# Antibody Fv variants against a HicB-like antitoxin

The binder covered a surface where β-strands lie beside a helix bearing both acidic and hydrophobic side chains. The target was a Chloroflexota protein containing a HicB-like antitoxin domain of a toxin-antitoxin system. All structures and binding outcomes described here were computed, not measured.

Target sequence: MSKLVIPVEIEPLEEGGYLAACDAIQGCHAEGETVAEALENLEDVARILLELRREDGLPFPENLQPLEPGAVIKAQLVVTVAE

Starting Fv: VH: EVQLVESGGGLVQPGGSLRLSCAASGFTLSDFIMNWVRQAPGKGLEWVGEIFKRKGVTTTHYAESVKGRFTISRDDSKNSLYLQMNSLKTEDTAVYYCARAVPVLGVGGVYPGYFDPWGQGTTVTVSS VL: DIVMTQTPLSLSVTPGQPASISCKSSQSVQLSDGRNILNWVLQKPGQSPQRLIYEASLRASGVPDRFSGSGSGTDFTLKISRVEAEDVGVYYCMQGYSPVTFGQGTKLEIK

Residues were numbered sequentially along each chain, not by an antibody scheme. Each mutant was compared with the parent sequence, meaning the best design up to that point.

1. Heavy-chain V107→M changed a CDR-H3 residue whose contacts were unknown, because the starting Fv could not be placed reliably on the target. The mutation was predicted to be tolerated, without benefit, and was not kept. Placement remained uncertain with methionine, leaving no contacts to interpret.

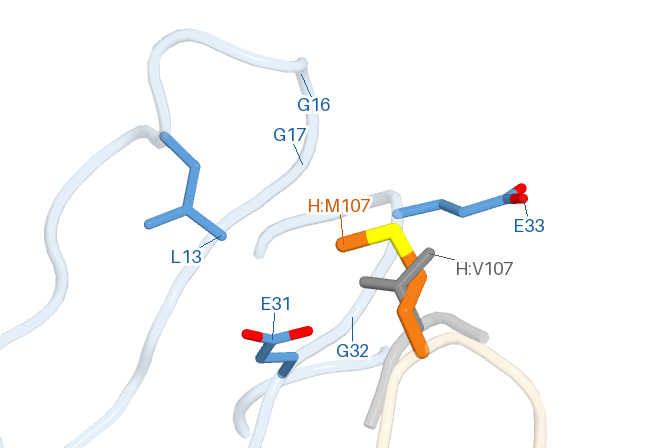
Heavy-chain V107→M, with the old side chain in gray, the new one in orange and target residues, including E31 and E33, in blue. The close-ups each come from a single predicted structure, whose polar contacts are dashed; the text goes by what most predictions agree on, which may be fewer bonds.

2. Heavy-chain L105→F replaced another CDR-H3 residue with no assignable contacts. It was predicted to be strongly advantageous and entered the parent sequence. The Fv now took a defined position, with the phenylalanine against target A30, N41, D44 and V45 and its backbone hydrogen-bonded to that of target E31. The broad ring probably filled the space between strand and helix better than leucine, anchoring the loop.

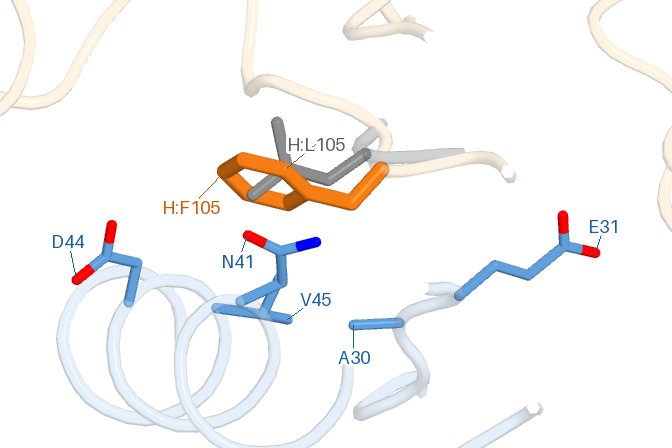
Heavy-chain L105→F with target A30, E31, N41, D44 and V45.

3. Light-chain L31→Y altered a CDR-L1 leucine that only grazed target E31. Tyrosine was predicted to be tolerated, and the parent sequence stood. It lay against target E31 and hydrogen-bonded to its backbone. Light-chain S32 also gained a bond to that glutamate, while light-chain D33 lost its contacts there, so gains and losses may have cancelled.

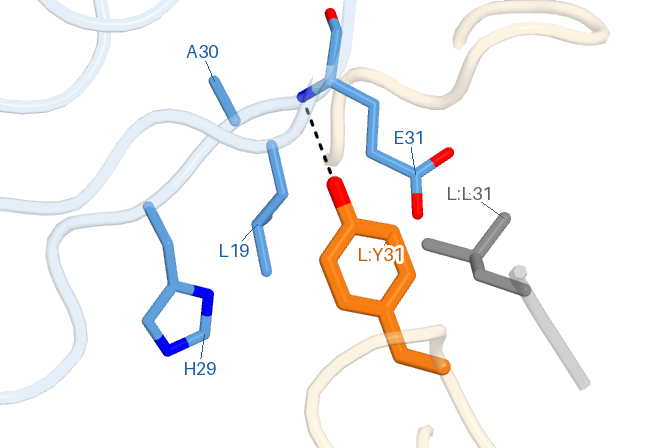
Light-chain L31→Y with target L19, H29, A30 and E31.

4. Heavy-chain V107→A shortened a valine that now rested on target E31 and E33 and made a backbone hydrogen bond to the former. The prediction was that this was damaging, so valine stayed. Alanine kept the bond but neither packing contact, and a new salt bridge from light-chain R51 to target D56 apparently did not compensate. Valine's branched side chain probably helped seat CDR-H3 on the strand.

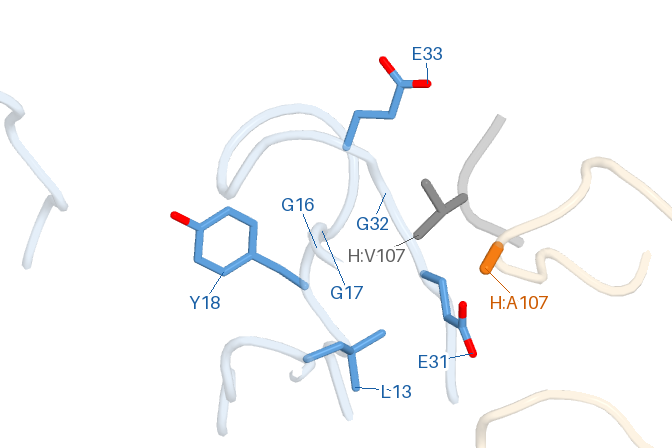
Heavy-chain V107→A with target residues including E31, G32 and E33.

5. Heavy-chain R100→K exchanged a CDR-H3 arginine that formed a salt bridge with target E55. Predicted to be damaging, the mutation was dropped. Lysine preserved the bridge, and heavy-chain K55 gained another with target D44, so the contacts did not explain the result.

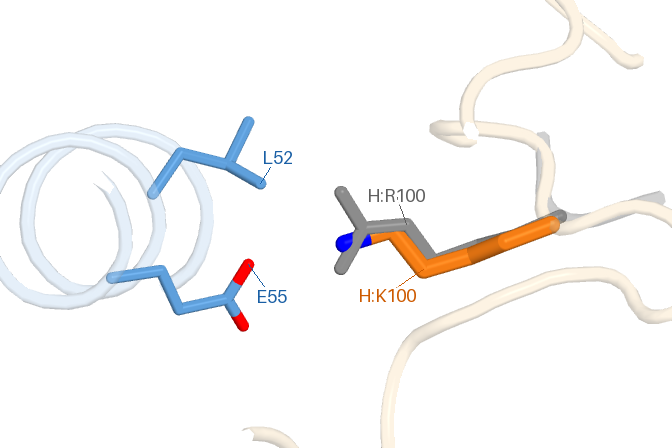
Heavy-chain R100→K with target L52 and E55.

6. Light-chain D33→S replaced a CDR-L1 aspartate that touched target L19 and E31, making a backbone hydrogen bond to the glutamate with their negative charges close together. Serine was predicted to be highly advantageous and was carried forward. It kept the packing and backbone bond and added another hydrogen bond to target E31. Elsewhere, light-chain Y54 and R59 gained bonds to target Q26, and light-chain E55 to target H29. Trading charge repulsion for a hydrogen bond was the likely benefit.

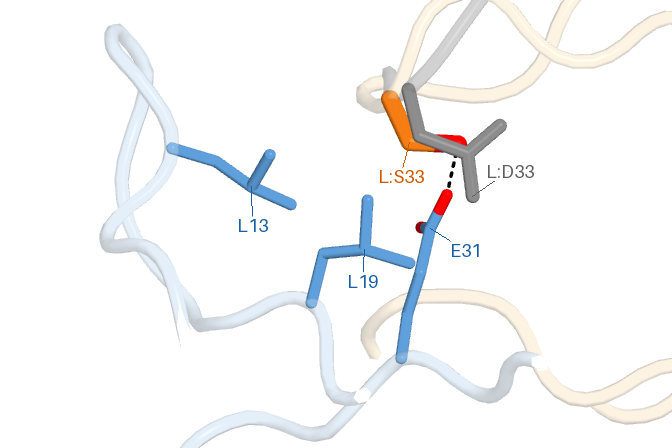
Light-chain D33→S with target L13, L19 and E31.

7. Light-chain Y54→T changed a framework tyrosine that hydrogen-bonded to target Q26. The mutation was predicted to be neutral and was not adopted. Threonine made no consistent contact, and the hydrogen bonds from light-chain E55, R59 and S61 disappeared too, while heavy-chain F105 regained contact with target D44. These light-chain bonds therefore seemed to contribute little.

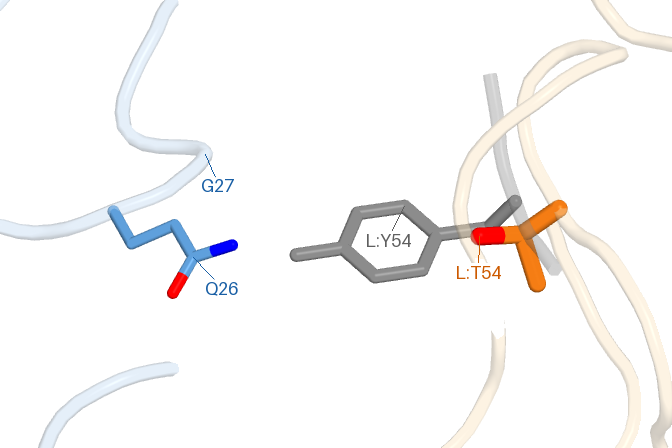
Light-chain Y54→T with target Q26 and G27.

8. Light-chain R59→T altered a CDR-L2 residue that bonded to target Q26 through its backbone. Threonine was predicted to be tolerated, leaving the parent sequence as it was. The bond persisted, presumably because it did not require the arginine side chain.

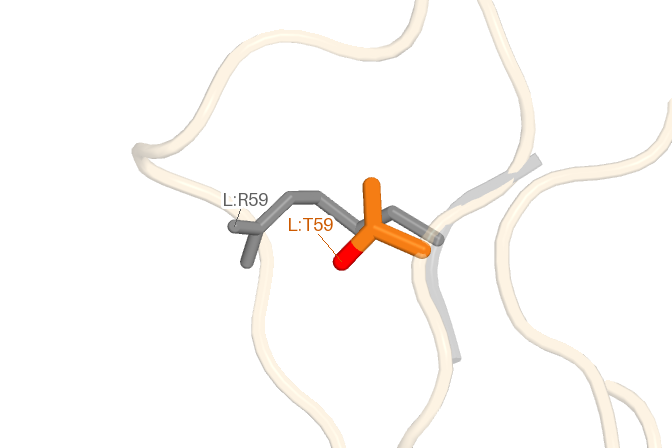
Light-chain R59→T, with no target residue near enough to be drawn.

9. Heavy-chain F105→G removed the ring that sat against target A30, N41 and V45. This was predicted to be severely damaging, and phenylalanine was retained. Glycine kept the backbone bond to target E31 but none of the packing. Heavy-chain V107 also lost its hold on target E31, and heavy-chain D31 on target I48, suggesting that the ring supported contacts beyond its own.

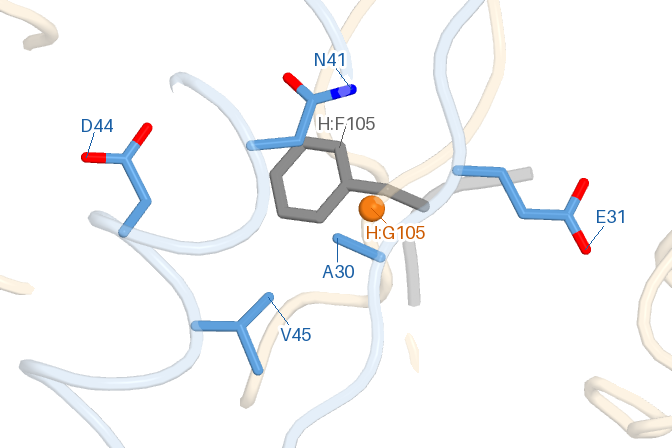
Heavy-chain F105→G with target A30, E31, N41, D44 and V45.

10. Heavy-chain F105→S put a small polar residue in place of the same ring between strand and helix. A strongly damaging effect was predicted, and the mutant was discarded. The Fv no longer had a reliable position on the target, probably because serine could not supply the lost nonpolar bulk.

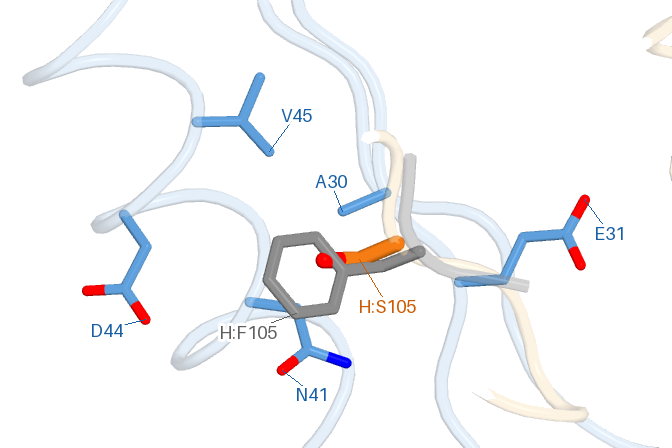
Heavy-chain F105→S with target A30, E31, N41, D44 and V45.

11. Heavy-chain F105→T substituted a β-branched residue for the ring contacting target A30, N41 and V45. It too was predicted to be severely damaging and was not kept. Threonine touched target A30 and N41 and preserved the backbone bond, but did not reach V45. The salt bridge from heavy-chain R54 to target D44 was also lost. Partly filling this site appeared insufficient.

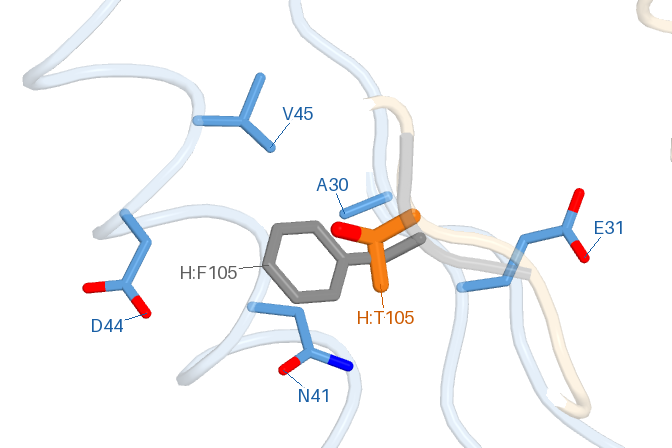
Heavy-chain F105→T with target A30, E31, N41, D44 and V45.

12. Light-chain L31→T replaced the CDR-L1 leucine, which by now lay against target E31. The mutation was predicted to be damaging, so leucine remained. Threonine traded that packing for a hydrogen bond, and heavy-chain V107 lost contact with target E33. Since tyrosine had packed here and been tolerated earlier, covering the glutamate probably mattered more than bonding to it.

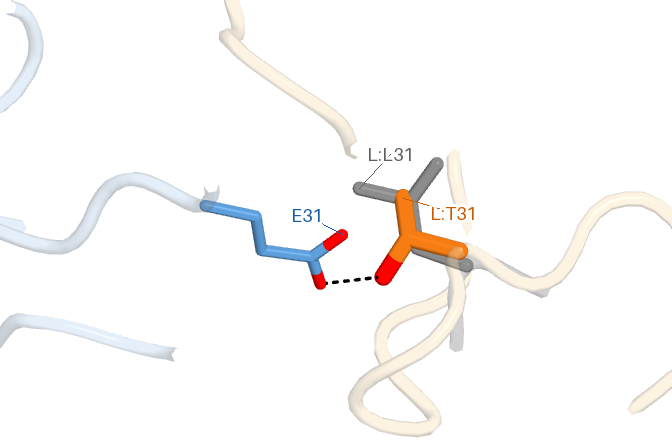
Light-chain L31→T with target E31.

13. Light-chain S61→K changed a CDR-L2 serine that hydrogen-bonded to target D56. Lysine was predicted to be tolerated but no better, and was not carried forward. It lay along target D56, bonded to its backbone and formed a salt bridge, while light-chain Y54 and R59 lost their bonds to target Q26. Those losses, or the cost of desolvating the charges, may have offset the gain.

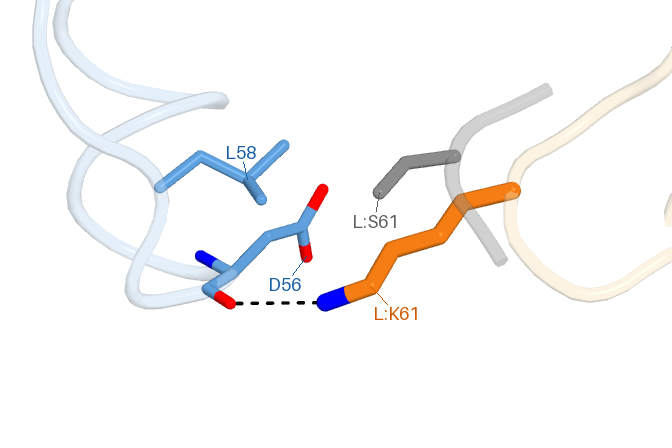
Light-chain S61→K with target D56 and L58.

14. Light-chain R35→F replaced a CDR-L1 arginine that touched and hydrogen-bonded to target H29 and formed a salt bridge with target E31. Predicted to be advantageous, it joined the parent sequence. Phenylalanine gave up both polar interactions and settled against target L19 and H29. This face of the strands apparently suited a nonpolar ring better than a flexible charged side chain.

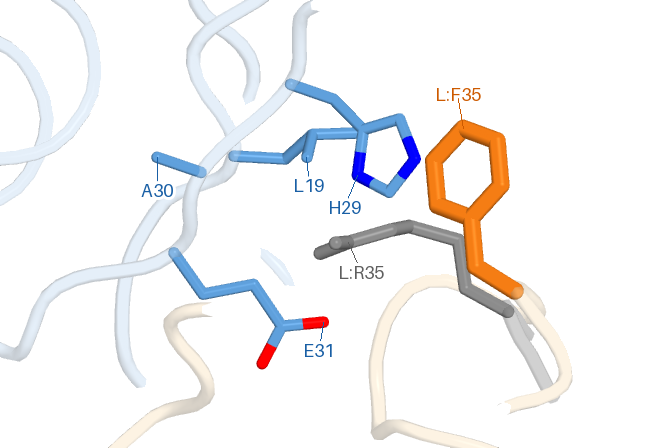
Light-chain R35→F with target L19, H29, A30 and E31.

15. Heavy-chain F27→G removed a CDR-H1 ring at a position in marginal contact with target E55. The loss was predicted to be tolerated, and the parent sequence was unchanged. Glycine still brushed target E55, although heavy-chain V107 lost its packing on target E33. The ring probably added little to the interface.

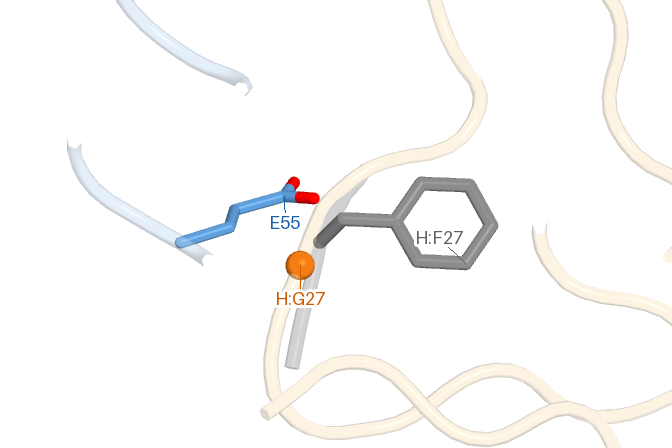
Heavy-chain F27→G with target E55.

The best design overall carried heavy-chain L105→F + light-chain D33→S + light-chain R35→F. Together these were predicted to be strongly advantageous over the start, and the interface was modelled with confidence.

Final Fv: VH: EVQLVESGGGLVQPGGSLRLSCAASGFTLSDFIMNWVRQAPGKGLEWVGEIFKRKGVTTTHYAESVKGRFTISRDDSKNSLYLQMNSLKTEDTAVYYCARAVPVFGVGGVYPGYFDPWGQGTTVTVSS VL: DIVMTQTPLSLSVTPGQPASISCKSSQSVQLSSGFNILNWVLQKPGQSPQRLIYEASLRASGVPDRFSGSGSGTDFTLKISRVEAEDVGVYYCMQGYSPVTFGQGTKLEIK

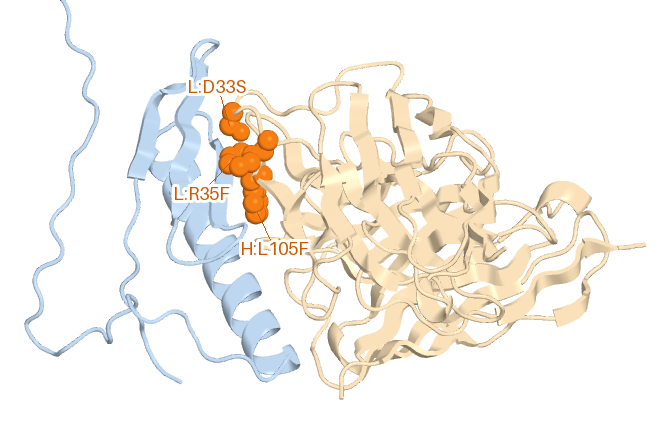
The whole final complex, with the target in pale blue, the binder in pale orange and side chains that differ from the start as orange spheres.

Above all, the predictions favored a large aromatic anchor at heavy-chain 105, against target A30, N41 and V45. Leucine, glycine, serine and threonine all fared far worse than phenylalanine. They also favored valine over alanine at heavy-chain 107 and arginine over lysine at heavy-chain 100. Along the helix, heavy-chain F32, V102 and P103 covered target I48, while heavy-chain D31, R54 and K55 paired with target R47, D44 and E40, respectively, although none of these six was varied.

On the strands, the predictions favored a small neutral hydrogen-bonding residue at light-chain 33, an aromatic ring at light-chain 35, and enough bulk at light-chain 31 to cover target E31. Altering the polar contacts around CDR-L2 made little predicted difference. The features to avoid were a shrunken CDR-H3 anchor, lost packing around target E31, and a negative charge beside that glutamate.